Designing a minibinder against SecB

The starting design is a 90-residue minibinder set against the preprotein translocase subunit SecB from Bacillota. All structures and binding changes here come from a computational model, and none has been observed in an experiment.

Target sequence: MEKIYERLIQMVDLNNLYLHSISSKRYYPDPFQGNVDVDIGMSQRLEYYKDDFFAALAIFYIHAREENNPENKVFDIEFSYILEYRLQKSNDIHLEKEGLEEAIKLFVQRNVPVNIWPYARELISQLTMRMGFPPLLIGTYKYIPQSSASSE

Starting design: SEYGVEVPPDAEPDGPPEMIIEIDTNGEILRVEIAFYTDEDGERYYLVKVYEAGEVRAYLVPKRNLSNFLAAVKPGRPVDELRISPKWKV

The predicted pose of the binder on its target:
């Protein structure tokens, strides 16, 4: 498995990435100031695989509530992206058909989050700003801990 | 780890976590809680608690090392679901 995965990542190209679905709703009336509890979730799965092509679906949920008051909603955002990949042939690298689908699933679990994160970060920032809030900025996937909140 | 110093898991932070990160891999959950901590001499750290396989380990991590510490704990882990619970000031 790990050997097939390591060969696979040398042959995969991200050929297309597009928004699949989006919804957003601001609940809290103006003016609002204060601390907000945010819950950001991401999940993904292999959506389609045939021949030298596969597609992954990445789904994001962002729920914002007043601090320590989950009944008071501030906003809800949900969106998803499709990422399309192709396997490129190489004379120096061979992929056996046996175990390839499991390696692709592992690629989805490991590499799709890295590929999608900048797009999710930008969309979340844009949506929160368009709702009239400061931008909610998530950190890079590797490190994660940054947020849009004031520094401290 | 070179990025932080392990401490007893019952070490108490200055307050509630500033951020919680959870990663689900095939039903196994890695949870990381990041909070502020001030030692007896007034030195300030992140107190990072890592919950994995029913165990908790705690580390004092200097602010400059937090990013590298988290990269060492999380990177390359297969992800089915990821949850992040930051604080946000509006």
């Amino acid at each position: 498995m790990e050997k097939i995965y390591e060969r696979l990542i040398q042959m995969v190209d991200l050929n297309n990435l597009y928004l699949h679905s989006i919804s957003s709703k601001r609940y809290y009336p103006d003016p609002f100031q204060g601390n907000v509890d945010v819950d950001i979730g991401m999940s993904q799965r292999l959506e389609y695989y045939k021949d030298d092509f596969f597609a992954a679906l990445a789904i994001f949920y962002i729920h914002a509530r007043e601090e320590n008051n989950p009944e008071n909603k501030v906003f809800d955002i949900e969106f998803s992206y499709i990422l399309e990949y192709r396997l490129q042939k190489s004379n120096d690298i061979h992929l056996e058909k046996e175990g390839l689908e499991e390696a692709i699933k592992l690629f989805v679990q490991r590499n799709v989050p890295v590929n999608i994160w900048p797009y999710a970060r930008e969309l979340i920032s844009q949506l929160t700003m368009r709702m009239g809030f400061p931008p909610l900025l998530i950190g890079t996937y590797k490190y994660i801990p940054q947020s849009s909140a004031s520094s401290e | 780890s070179e990025y932080g110093v392990e401490v007893p898991p019952d070490a108490e932070p200055d307050g509630p976590p500033e951020m919680i990160i959870e990663i689900d891999t095939n039903g196994e959950i890695l949870r990381v809680e990041i909070a502020f901590y001030t030692d007896e001499d007034g030195e300030r750290y992140y107190l990072v608690k890592v919950y994995e396989a029913g165990e908790v380990r705690a580390y004092l991590v200097p602010k400059r090392n937090l990013s590298n510490f988290l990269a060492a704990v999380k990177p390359g882990r297969p992800v089915d679901e990821l949850r992040i619970s930051p604080k946000w000031k509006v």

The binder's final strand pairs with the target's strand from V36 to M42. Binder L82 and I84 rest against target W117, while binder W88 and V90 meet a hydrophobic patch around target F133. The preceding binder loop lies by target Q109 and R110, and the binder's helix covers target Y141 to P145. Mutations always refer to the binder, and the starting design is the first running best.

What happens with K74E, V79A and I84V? The mutant is predicted to bind far worse. In the helix, E74 loses lysine's hydrogen bonds to the backbone of target Y141 and K142, plausibly because a carboxylate cannot donate them. A79 drops a backbone bond to target Q109, and the shorter V84 keeps its strand pairing but no longer reaches target W117 or I144.

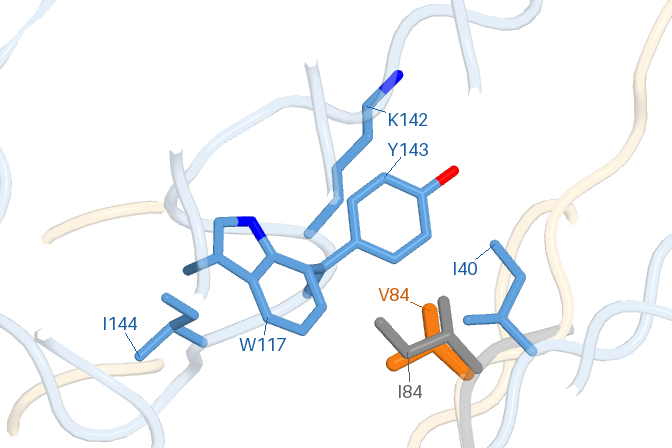
I84V near target I40, W117 and I144, with the old side chain gray, the new one orange and target residues blue. Dashes in these pictures mark polar contacts in a single prediction; a bond that most other predictions lack is treated as absent in the text.

How do S85L, K87A and V90T fare on the final strand? Predicted binding is much worse, and the mutant cannot be placed reliably. Alanine cannot keep K87's salt bridge to target D37, and threonine puts a hydroxyl where V90 meets target F32, V36 and F133. Either could matter more than replacing the lightly engaged S85.

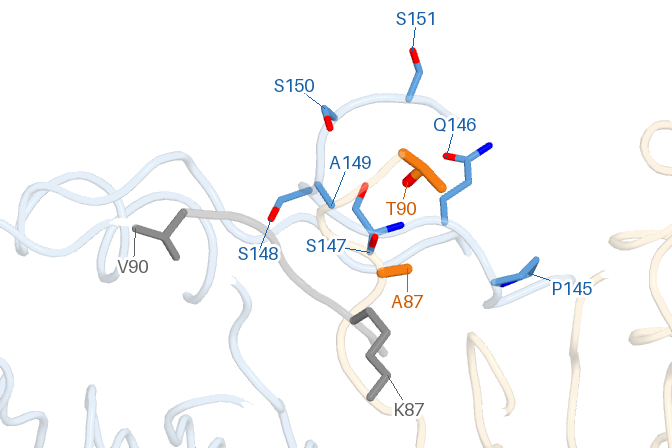
V90T and K87A, overlaid on the earlier design's pose, with target P145 to S151.

What about N26G, D80G and S85V? This mutant is predicted to bind far worse, with no trustworthy arrangement. Binder N26 and S85 only graze the target, but glycine removes the D80 side chain that hydrogen-bonds to target Q109 and may loosen the strand's start.

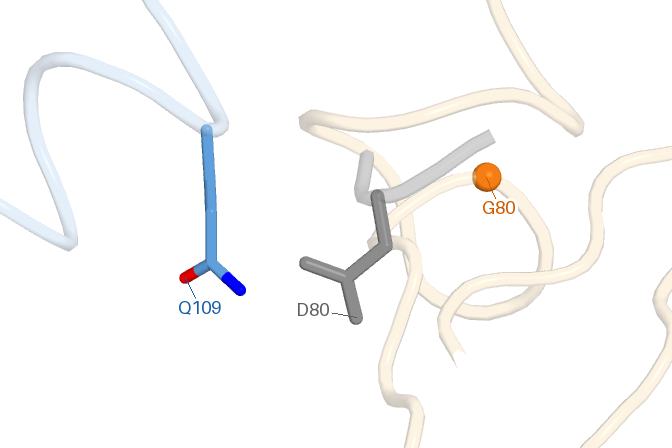
D80G, overlaid on the earlier design's pose, beside target Q109.

What comes of S67T, E81Y, L82Y and I84M? The model predicts much worse binding and leaves the position uncertain. Binder L82 and I84 share target W117 in the running best, so a bulky tyrosine and a longer methionine may fit poorly. The changes beside target Y143 and S43, at binder 67 and 81, could also contribute.

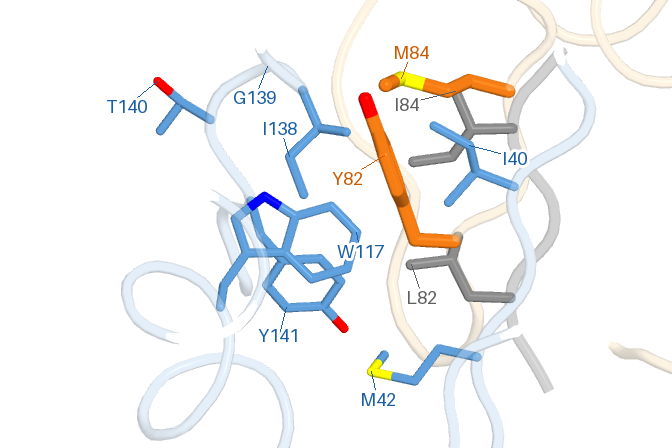
L82Y and I84M among target I40, M42, W117 and Y141.

How does the binder take N26Q, E81F and K89P? It is predicted to bind far worse, without a dependable placement. The replaced residues make only glancing contacts, which explain little. Proline may distort the strand between binder W88 and V90.

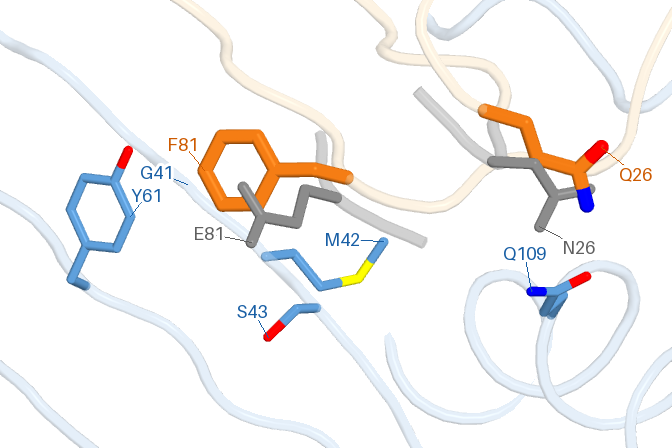
E81F and N26Q near target M42, S43, Y61 and Q109.

What follows from L70F, K74N, E81D and K89L? Binding is predicted to be much worse, and the docking is unresolved. Phenylalanine may crowd target P145, where binder L70 sits, and asparagine is probably too short for K74's bonds to the target backbone. Binder 81 and 89 have little contact to lose.

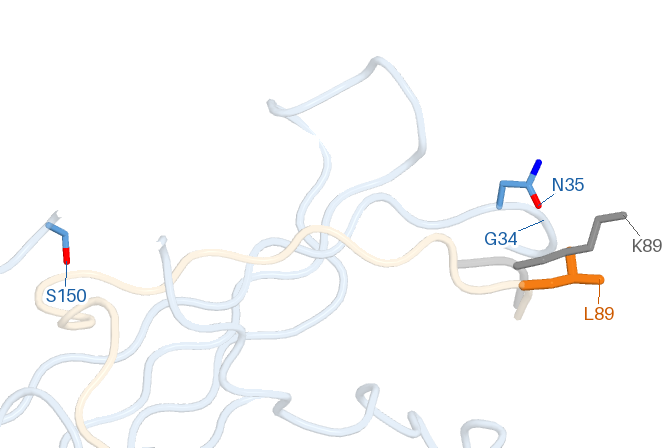
K89L beside target G34, N35 and S150.

And K74E with R77N, I84T and V90K? The prediction is far worse binding, with no clear bound arrangement. Besides removing the helix's lysine and the peripheral R77, this puts polar or charged groups where binder I84 and V90 meet target W117 and F133. Burying them is probably costly.

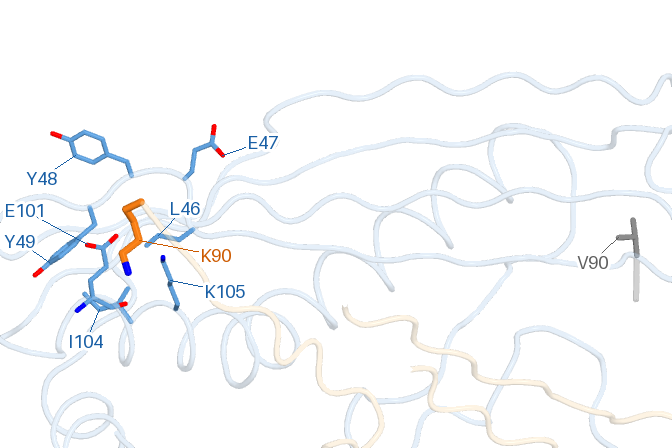
V90K, overlaid on the earlier design's pose, with target L46 to Y49, E101, I104 and K105.

What do I21L, R77K and K87G do? The mutant is predicted to bind much worse and has no reliable position. The first two are conservative, though binder I21 does touch target I144. Glycine gives up the salt bridge to target D37 and may make the strand too flexible.

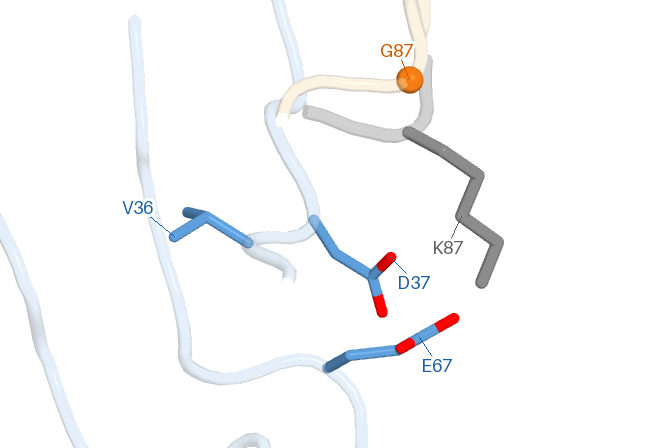
K87G near target V36, D37 and E67.

Where do M19E, P78G, R83N and W88M lead? They give far worse predicted binding and an uncertain complex. Methionine is unlikely to fill W88's place among target V36, V38, F75, F133, P134 and L136. The mutant also replaces the side chains resting on target P145 and L106 and the arginine paired with target D39.

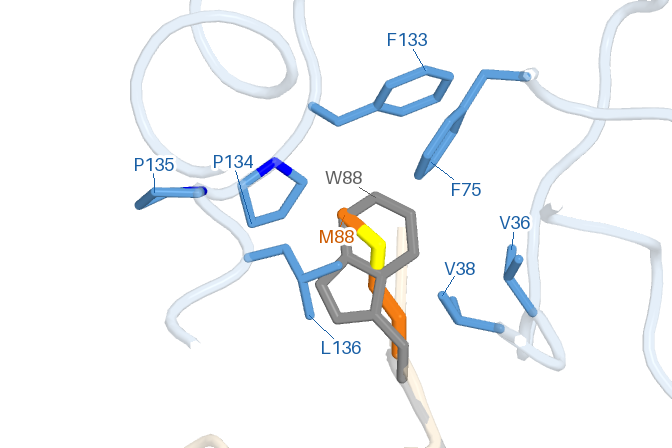
W88M among target V36, V38, F75, F133 and L136.

What is the effect of S67G, N68L, I84E and K89P? Much worse binding is predicted, with no settled placement. Glutamate brings charge to I84's hydrophobic site by target W117. Glycine may weaken the helix beside target Y143, which binder N68 only brushes, and proline may bend the strand.

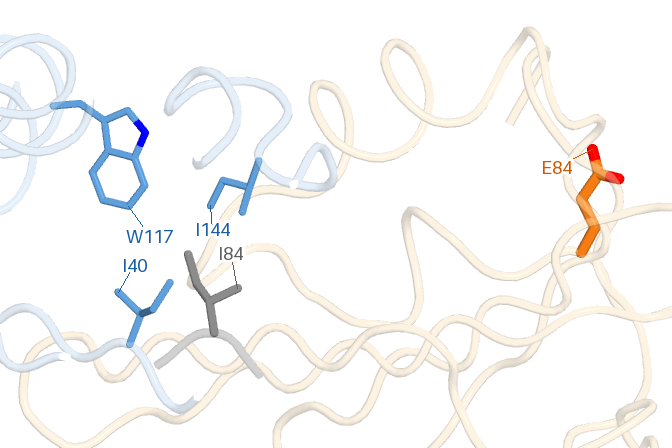
I84E, overlaid on the earlier design's pose, near target I40, W117 and I144.

How about I21V, L66M and P78I? This mutant is predicted to bind far worse, and its position is unclear. All three sites stay hydrophobic, so shape may matter. Binder I21 and L66 fit against target I144 and P145, while P78's ring stiffens the loop against target L106, Q109 and R110.

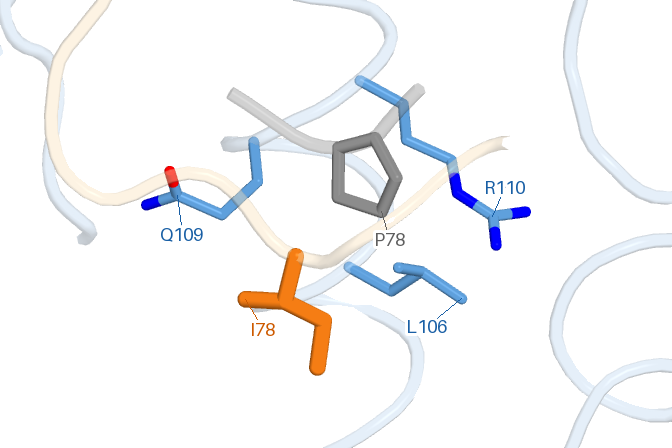
P78I beside target L106, Q109 and R110.

What results from K49R, S67E, P75G and G76D? The mutant is predicted to bind better and becomes the running best, carrying all four forward. Binder E67 still touches target Y143, D76 keeps the backbone bond to target R110, and binder K74 gains packing against target Y141. Binder 49 and 75 make no lasting contact. Acidic side chains may suit nearby target R110 and K142, but no new salt bridge appears and no mutation is isolated.

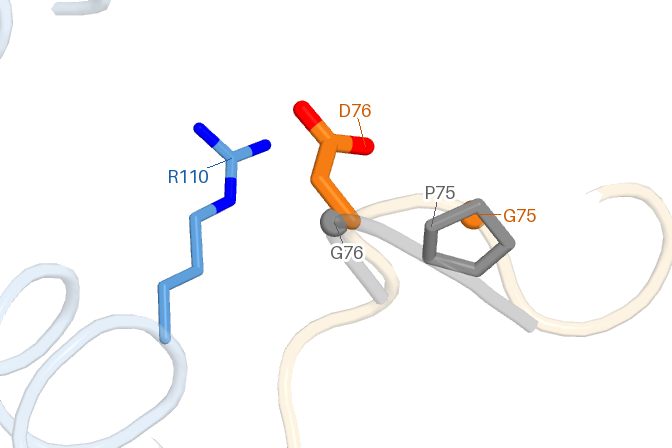
G76D and P75G near target R110.

What happens on adding F36R, P78H, V79S and K89A? The mutant is predicted to bind far worse than the new running best. H78 loses proline's packing on target L106 and Q109, and binder S79, D76 and D80 lose hydrogen bonds to target Q109 or R110. Binder R36 and A89 merely skim the target. New contacts from binder W88 and V90 apparently cannot offset the loosened loop.

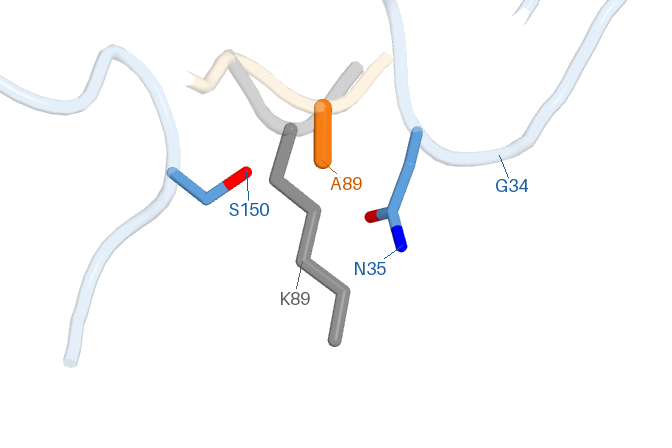
K89A beside target G34, N35 and S150.

How do P78Y, L82S and K89T turn out? Predicted binding is much worse, with no credible docking. Serine is too small and polar to replace L82's packing on target M42, W117, Y141 and I144. Tyrosine removes the loop's rigid ring, while binder 89 is only lightly engaged.

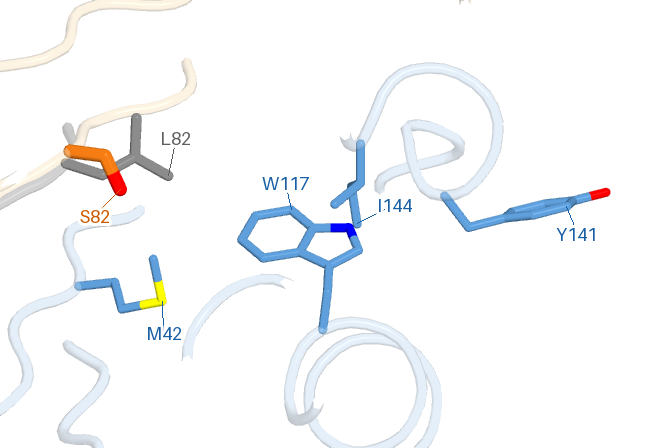
L82S among target M42, W117, Y141 and I144.

What of Y46F, L70E and V79L? The binder is predicted to bind far worse, and its placement is doubtful. Glutamate replaces a hydrophobic contact with target P145, and leucine may disturb V79's backbone bonds to target Q44 and Q109. Binder Y46 has no stable target contact.

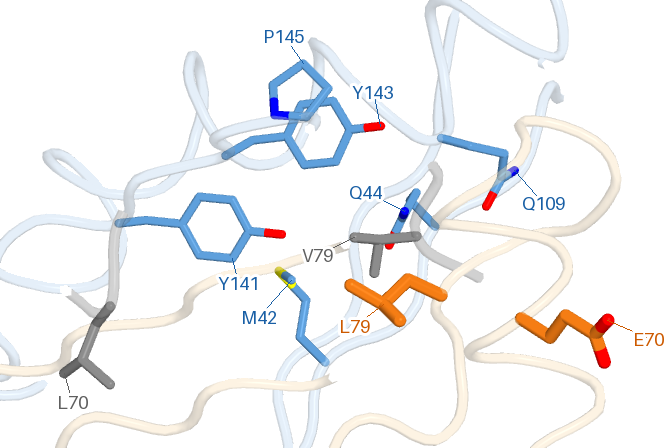
V79L and L70E near target Q44, Q109, Y141 and P145.

What do Y59F, S85R and P86N bring? This mutant is predicted to bind better and becomes the running best. N86 trades proline's packing for a backbone hydrogen bond with target V38, plausibly because it has the amide hydrogen that proline lacks. R85 now lies against the acidic target D39, and binder K74 bonds to target Y141's backbone. F59 stays off the interface. The separate contributions are unknown.

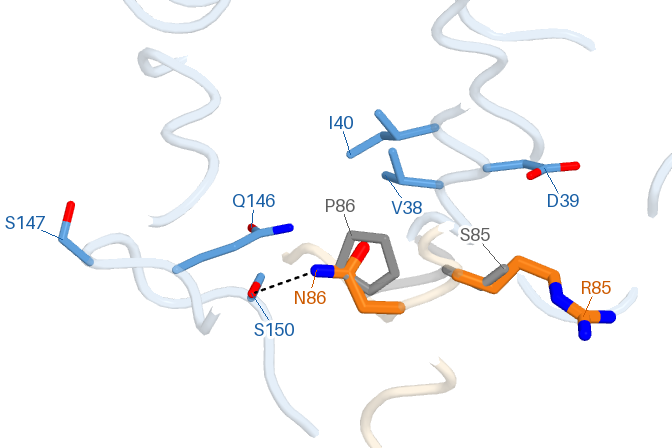
P86N and S85R near target V38, D39 and I40.

The overall best carries K49R, Y59F, S67E, P75G, G76D, S85R and P86N. It is predicted to bind far better than the start, with a confidently modelled interface.

Final design: SEYGVEVPPDAEPDGPPEMIIEIDTNGEILRVEIAFYTDEDGERYYLVRVYEAGEVRAFLVPKRNLENFLAAVKGDRPVDELRIRNKWKV

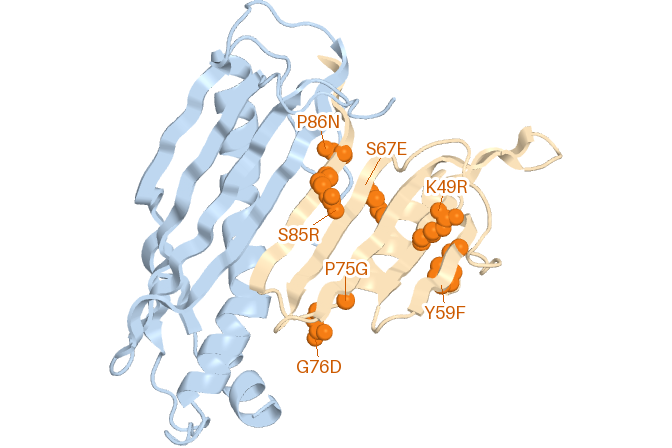
The final complex, with the target pale blue, the binder pale orange and side chains that differ from the start as orange spheres.

What does this target want from a binder? Since mutations always come in groups, the lessons for single positions are inferences. The predictions favor continuous strand pairing along target V36 to M42, with a residue at binder 86 that can donate a backbone hydrogen bond. They favor hydrophobic L82 and I84 against target W117, a large aromatic W88 and a nonpolar V90 by target F133, and basic residues at binder 83, 85 and 87 facing target D39 and D37.

Elsewhere they favor keeping binder P78, V79 and D80 by target Q109, binder K74 reaching target Y141, and hydrophobic binder M19, I21, L66 and L70 around target I144 and P145. Acidic residues are accepted at binder 67 and 76. The predictions argue against proline or glycine in the paired strand, and against charging or reshaping the hydrophobic anchors.